# Refining an antibody Fv against a Methanopyrus kandleri CBS-domain protein

The surface this antibody covers is largely acidic, with helical glutamates and an aspartate lying beside a lysine and nonpolar patches of methionine, valine and proline. It belongs to a CBS-domain-containing protein from Methanopyrus kandleri. All structures and binding changes here are computed, and none is confirmed by measurement.

Target: MPERLYVRDYMVVGVAQVRMTDTVRDAVREMARAGVHGLAVVGLDGELVGVLEEEHIMDLVVERRGDWADILETPVEKVMNPEPAIV

Starting Fv: VH: QVQLQESGGGLVNLGGSMTLSCVASGFIFSISEMSWVRQTPEKTLELVAAITGHGSSTYYPDTLKGRVTISRDNAKKTLYLQMSSLNFEDTALYYCARDVFIFRALAYWGQGTTVTVSS VL: DIELTQSPPSLPVSLGDQVSISCRSSQSLLTFYGRNYLHWYLQKPGQSPKLVIYKVSNRFSGVPDRFSGSGSGTDFTLKISRVAAEDLGLYFCSQNRRDPVTFGSGTKLEIK

In silico complex, binder last:
Amino acid sequence: MPERLYVRDYMVVGVAQVRMTDTVRDAVREMARAGVHGLAVVGLDGELVGVLEEEHIMDLVVERRGDWADILETPVEKVMNPEPAIV
Amino acid sequence: QVQLQESGGGLVNLGGSMTLSCVASGFIFSISEMSWVRQTPEKTLELVAAITGHGSSTYYPDTLKGRVTISRDNAKKTLYLQMSSLNFEDTALYYCARDVFIFRALAYWGQGTTVTVSS
Amino acid sequence: DIELTQSPPSLPVSLGDQVSISCRSSQSLLTFYGRNYLHWYLQKPGQSPKLVIYKVSNRFSGVPDRFSGSGSGTDFTLKISRVAAEDLGLYFCSQNRRDPVTFGSGTKLEIK
């Protein structure tokens, strides 16, 4: 199995993205800016490392009982689906 | 297929330190959230630590914070657990386990490595 | 932490019996979109835990259809319709809804 997948290998031009080290705050801003409900998540070399969907954020909101300071500062990597191309 | 092989257990003195290792193969290690789970002699299972695929988030139970550290070397496909200030309650079989996101579960476990704390 | 209470702690059976194991959670395991992150493991003697059922009712790969799971929120059940010798061992429920992952106290399925 390949160790790493790159975003350009699987993307159509213009797909919204965030870095895995960005926060949920950054992700929500990008979803709003681009008018989308999901983001490609990229690593340090631009490789695809996961997909973050609104569903994942809403599950976090329930888990943290609406503690928005905690929710918004959570790293994208903690919340994302890291296995988007493996199933 | 998925293989997880723990090592580094053994007999350790009260108050001592040790490091456990887990070598992984058969899956993309660098994207997988990994955990250490221990089983006491009474067969109770307890999470010891968890770490995201690239290490941006770690988790430790409050009772273990300050004396355990989880880390990973994705180039070597190896997970580590450092423990210090060991006490008798740390005597257990320590498992390396892989979380699989679509299951939201620790789906694959190694065979475990035994830590025995003695005086 | 979310506590998981299993009952019974020991379940003596004859081969071919139908059995049920209960798991109760101290907090709801229901997610925003209606999923429950409650799982069942079997640990056979001398082995590591093996996933049997994930997300309440989904059988893991290779698990026979005599295993079924049910429940929602706080109350969950594992059923085995015709117990076989390979089903004997220690059963744990587990939740991965909230950190930390926690495990039930275990139910030992053993020959009567």

Numbering runs sequentially along each chain and follows no antibody scheme. Each mutant is built on the template, meaning the best design so far.

## 1. Heavy-chain H54->F

In CDR-H2, H54 rests against target M20, V49 and E77, hydrogen-bonding to E77 through both backbone and side chain. Versus the template, H54->F is predicted to bind about equally well and is not kept. Phenylalanine preserves the packing and backbone bond, so the lost side-chain bond seems dispensable.

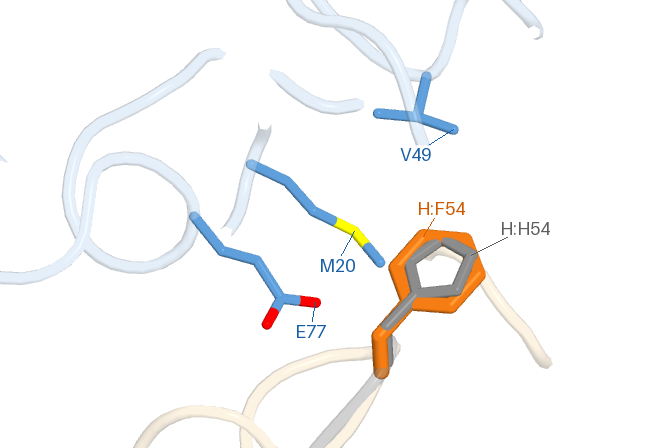
Heavy-chain H54->F, old side chain gray and new orange, with target M20, V49 and E77 in blue. Throughout, dashed lines are the polar contacts of just the one model drawn; the text goes by what most predictions agree on, which may be fewer bonds.

## 2. Heavy-chain S56->T

Nearby S56 also touches target E77, with backbone and side-chain hydrogen bonds. Against the template, S56->T wins on predicted affinity and is carried forward. Threonine keeps these contacts, although heavy-chain R104 loses its salt bridge to target D59. No new contact explains the gain; perhaps the branched side chain steadies the loop.

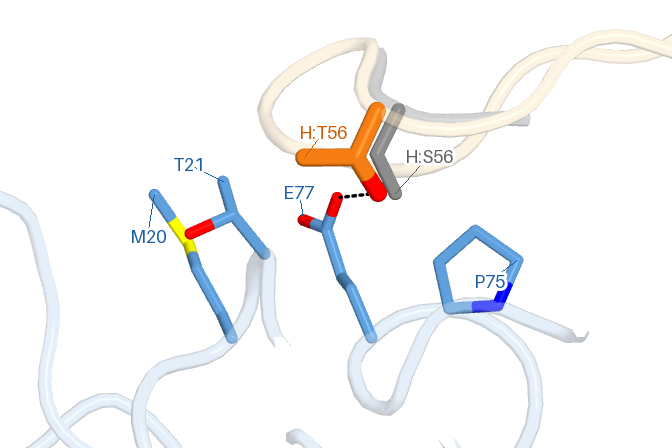
Heavy-chain S56->T with target P75 and E77.

## 3. Light-chain Y33->K

Y33 in CDR-L1 lies against target E55. The predicted effect of Y33->K is stronger binding, and this mutant becomes the template. Lysine still touches E55, while light-chain F32 shifts its packing from target V62 to D59. Positive charge plausibly suits this acidic helix, even without a new salt bridge.

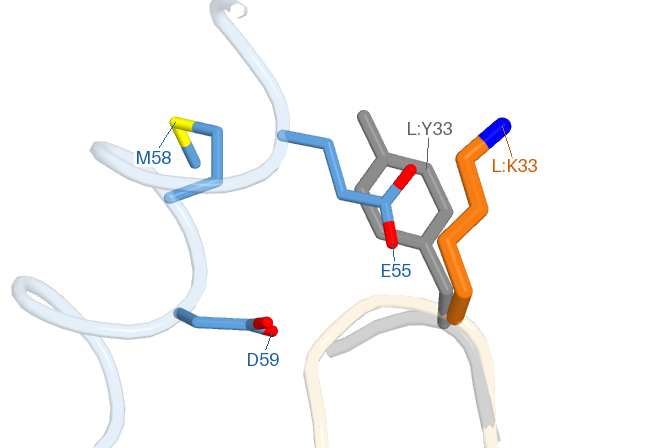
Light-chain Y33->K with target E55, M58 and D59.

## 4. Light-chain T31->I

T31 in CDR-L1 only grazes target D59. The replacement is computed to be unfavorable for binding and is dropped. Isoleucine adds no real contact, and its light-chain neighbors rearrange: F32 loses its backbone bond to target D59 and displaces K33 as a contact of target E55, while Y37 gains a bond to D59. The larger, nonpolar side chain may disturb the loop.

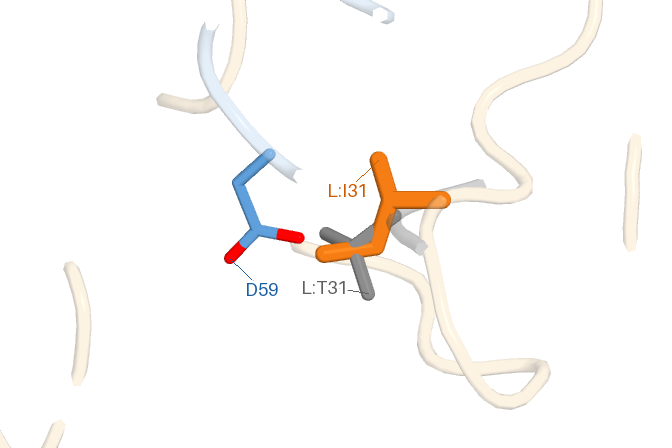
Light-chain T31->I with target D59.

## 5. Heavy-chain R98->Y; light-chain R97->K and D99->E

Heavy-chain R98 in CDR-H3 brushes target E83. In CDR-L3, R97 bonds to the backbone of target D59 and touches E63, while light-chain D99 makes a backbone bond to target E63 and a salt bridge with K78. This mutant is predicted to bind far worse than the template, which stays. It cannot be placed reliably on the target, so contacts offer no explanation.

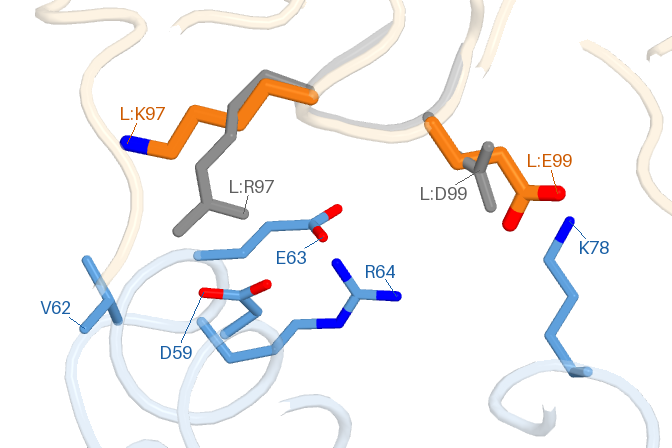
Light-chain D99->E and R97->K, overlaid on the earlier pose, with target D59, E63 and K78.

## 6. Heavy-chain R104->W; light-chain F32->Y and R98->G

Heavy-chain R104 skims target H56. Light-chain F32 covers target M58 and D59, and light-chain R98 bonds to the backbone of target E63, close to R65. The mutant loses heavily on predicted affinity and is discarded. Its binding geometry is uncertain, and no single replacement can be blamed.

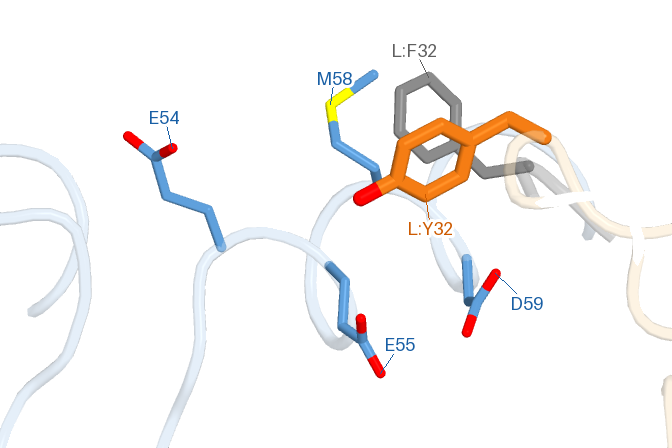
Light-chain F32->Y with target E55, M58 and D59.

## 7. Heavy-chain G53->H

G53 in CDR-H2 scarcely reaches target E77. The expected effect of G53->H is much weaker binding, so glycine stays. No dependable pose emerges, but the loop may need glycine's small size or backbone freedom.

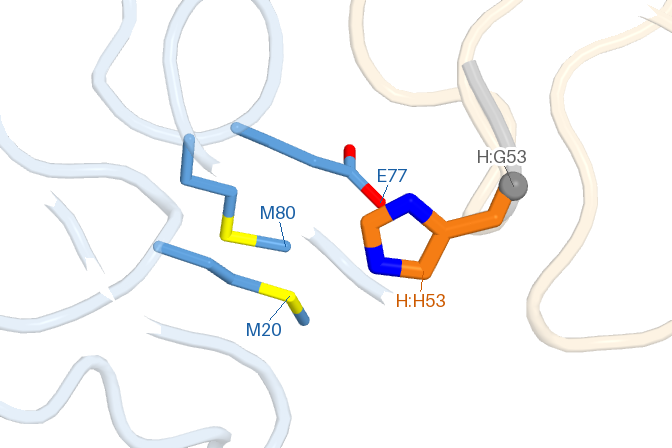
Heavy-chain G53->H, overlaid on the earlier pose, with target M20, E77 and M80.

## 8. Heavy-chain I31->V and R98->V; light-chain R97->K

Heavy-chain I31 in CDR-H1 lightly touches target P82 and E83, and heavy-chain R98 grazes E83 too. Light-chain R97 contacts target D59 and E63. The set is modelled as strongly unfavorable for binding and is dropped, with no trustworthy structure to explain why. R97->K also appears in mutant 5, but neither mutant isolates it.

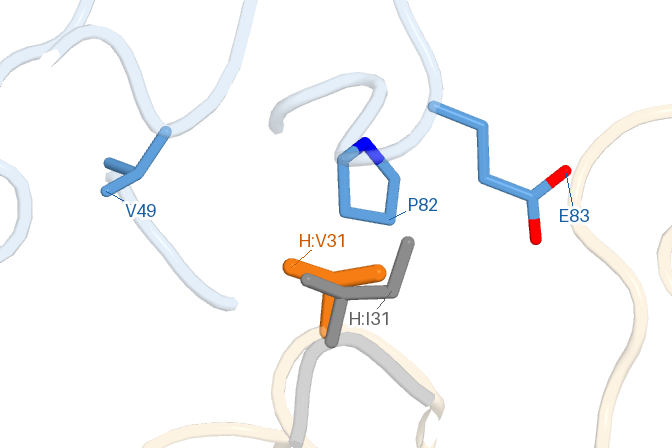
Heavy-chain I31->V, overlaid on the earlier pose, with target V49, P82 and E83.

## 9. Heavy-chain T56->H

T56 holds target E77 through packing and hydrogen bonds. Versus the template, T56->H is predicted to bind worse, so threonine remains. Histidine retains those interactions and reaches target M20 and T21, while light-chain F32 loses its packing against target D59. A compact side chain may let the whole Fv sit better.

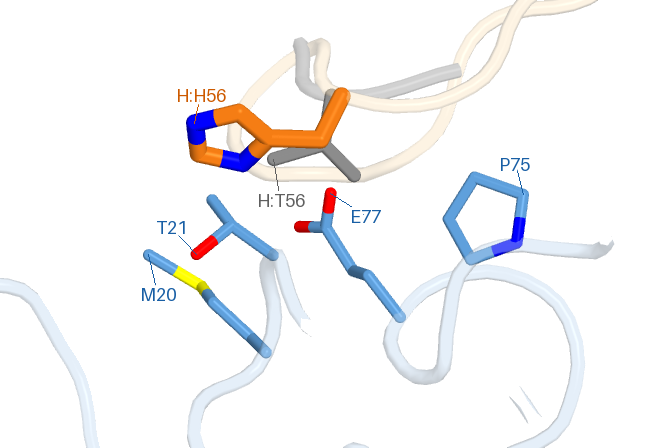
Heavy-chain T56->H with target M20, T21 and E77.

## 10. Light-chain R97->Y

R97 bonds to the backbone of target D59 and leans on E63. Against the template, R97->Y loses on predicted affinity and is set aside. Tyrosine still touches E63 and bonds to that residue's backbone instead. Removing a positive charge near these acids is a likely cost.

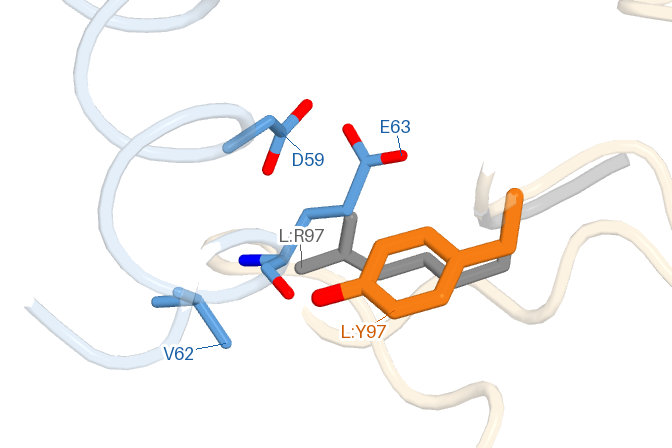
Light-chain R97->Y with target D59, V62 and E63.

## 11. Heavy-chain T56->N; light-chain T31->S and F32->R

Heavy-chain T56 grips target E77. Light-chain T31 grazes target D59, while light-chain F32 lies against target M58 and D59, bonding to the latter through its backbone. Binding is expected to get much weaker, and the template stands. Lost aromatic packing might contribute, but the pose is unresolved and the replacements cannot be separated.

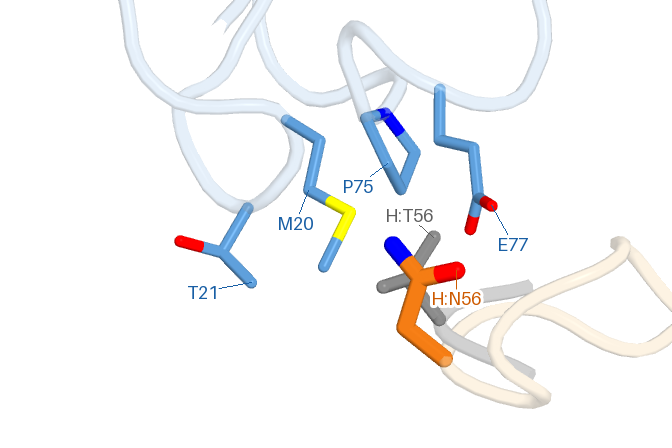
Heavy-chain T56->N, overlaid on the earlier pose, with target P75 and E77.

## 12. Heavy-chain H54->R; light-chain Y37->H and D99->S

Heavy-chain H54 covers target M20, V49 and E77. Light-chain Y37 just reaches target D59, and light-chain D99 engages target E63 and K78. The computed effect is very unfavorable for binding, and nothing is kept. Serine cannot form the K78 salt bridge, though without a credible pose that is only one possible cause.

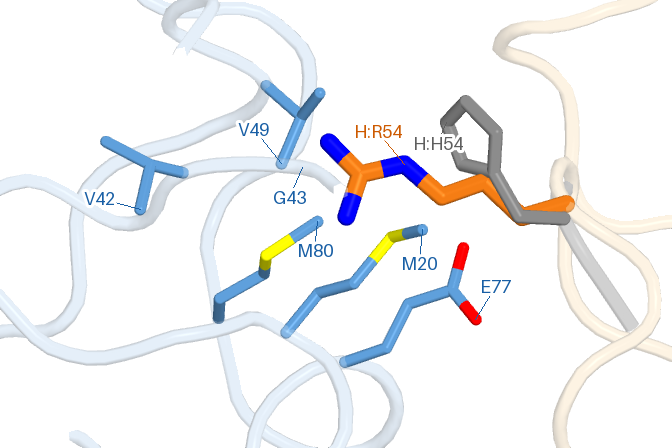
Heavy-chain H54->R, overlaid on the earlier pose, with target M20, V49 and E77.

## 13. Heavy-chain T52->I

T52 in CDR-H2 hydrogen-bonds to target E77 and nestles against E77 and K78. T52->I is predicted to bind far worse than the template and is rejected. The complex cannot be modelled with confidence, but swapping a hydroxyl for nonpolar bulk beside charged residues is probably costly.

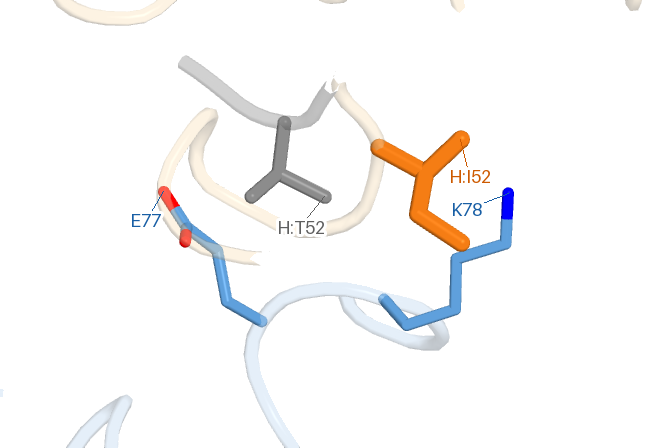
Heavy-chain T52->I, overlaid on the earlier pose, with target E77 and K78.

## 14. Heavy-chain I28->K and H54->F; light-chain Q27->E

Heavy-chain I28 in CDR-H1 has no lasting target contact, and H54 sits on target M20, V49 and E77. Q27 in CDR-L1 brushes target R65. This mutant wins on predicted affinity and becomes the template.

Light-chain E27 now forms a salt bridge with R65. In the heavy chain, K28 stays free, F54 keeps the packing, G53 gains a backbone bond to target E77, T56 reaches target P75, and R98 pairs with target E83. Since H54->F alone is about neutral in mutant 1, the E27 bridge is an attractive explanation, but no mutant isolates it.

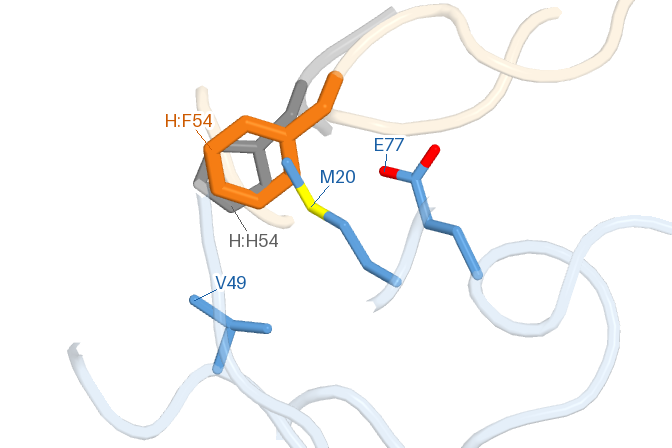
Heavy-chain H54->F with target M20, V49 and E77.

## 15. Heavy-chain F101->I; light-chain R35->K and D99->Y

F101 in CDR-H3 sits among target H56, M80, N81 and P82. Light-chain R35 and D99 form salt bridges with target E55 and K78, respectively. The predicted effect is much weaker binding, so the template is unchanged. Each replacement alters a well-defined contact, but no reliable structure shows which matters most.

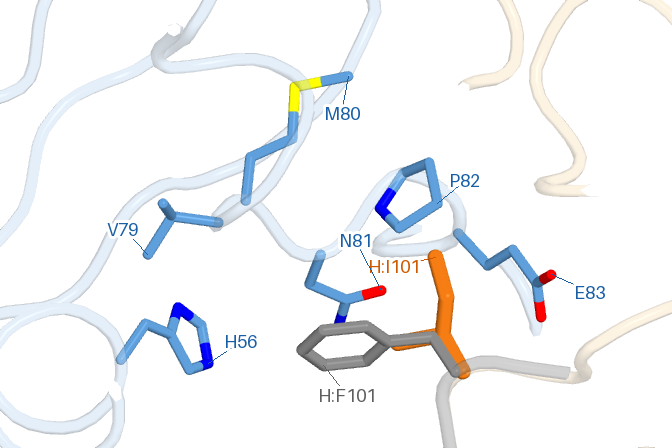
Heavy-chain F101->I, overlaid on the earlier pose, with target H56, M80, N81 and P82.

## 16. Heavy-chain R98->N

In this template, R98 forms a salt bridge with target E83. R98->N is computed to be unfavorable for binding and is not adopted. The shorter, neutral asparagine makes no persistent contact, suggesting that the charge pair contributes.

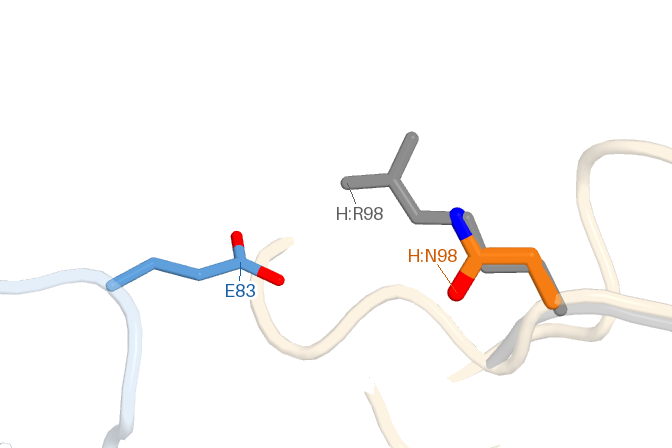
Heavy-chain R98->N with target E83.

## 17. Heavy-chain G55->L; light-chain T31->S and R35->V

G55 in CDR-H2 skims target E77, light-chain T31 skims target D59, and light-chain R35 pairs with target E55. The mutant is predicted to bind far worse than the template, which is retained.

Leucine reaches target M20, T21 and E77, and serine bonds to D59, but valine abandons E55. Some packing is gained elsewhere, yet heavy-chain E33 and T52 lose their hold on target K78, and heavy-chain G53 loses its bond to E77. The broken salt bridges probably outweigh the added contacts.

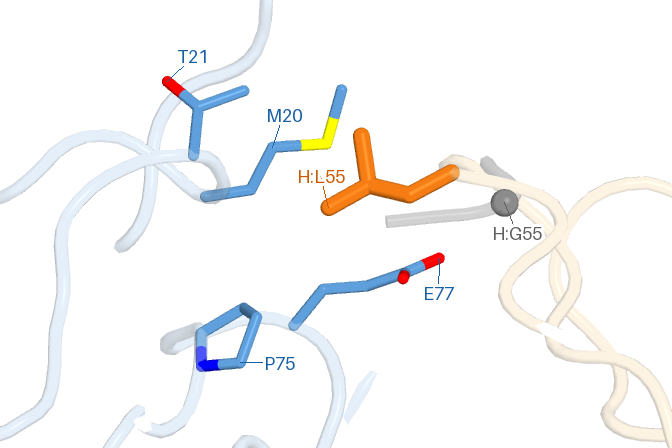
Heavy-chain G55->L with target M20, T21 and E77.

## What this target wants

The best design is mutant 14, carrying heavy-chain I28->K, H54->F and S56->T with light-chain Q27->E and Y33->K. It is predicted to bind far better than the starting Fv, with moderate confidence in the modelled interface.

Final Fv: VH: QVQLQESGGGLVNLGGSMTLSCVASGFKFSISEMSWVRQTPEKTLELVAAITGFGTSTYYPDTLKGRVTISRDNAKKTLYLQMSSLNFEDTALYYCARDVFIFRALAYWGQGTTVTVSS VL: DIELTQSPPSLPVSLGDQVSISCRSSESLLTFKGRNYLHWYLQKPGQSPKLVIYKVSNRFSGVPDRFSGSGSGTDFTLKISRVAAEDLGLYFCSQNRRDPVTFGSGTKLEIK

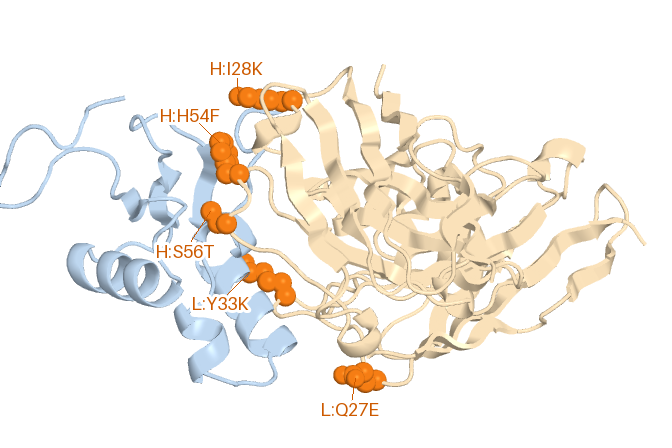
The final complex, target pale blue and binder pale orange, with side chains that differ from the start as orange spheres.

On the heavy chain, the predictions favor a compact CDR-H2 around target E77, with threonines at 52 and 56, glycine at 53, and a ring at 54 against target M20 and V49. Heavy-chain E33 and R98 supply opposite charges to target K78 and E83, while heavy-chain F101 covers the patch around target P82.

On the light chain, they favor positive side chains at 33 and 97, by the acidic helix, although R97 makes no steady contact in the final model. That model also uses light-chain R35, E27 and D99 to pair with target E55, R65 and K78, respectively, and light-chain F32 to cover target M58, though none of these is varied alone.

The predictions argue against enlarging heavy-chain 52, 53 or 56, putting isoleucine at light-chain 31, and giving up salt bridges for extra packing.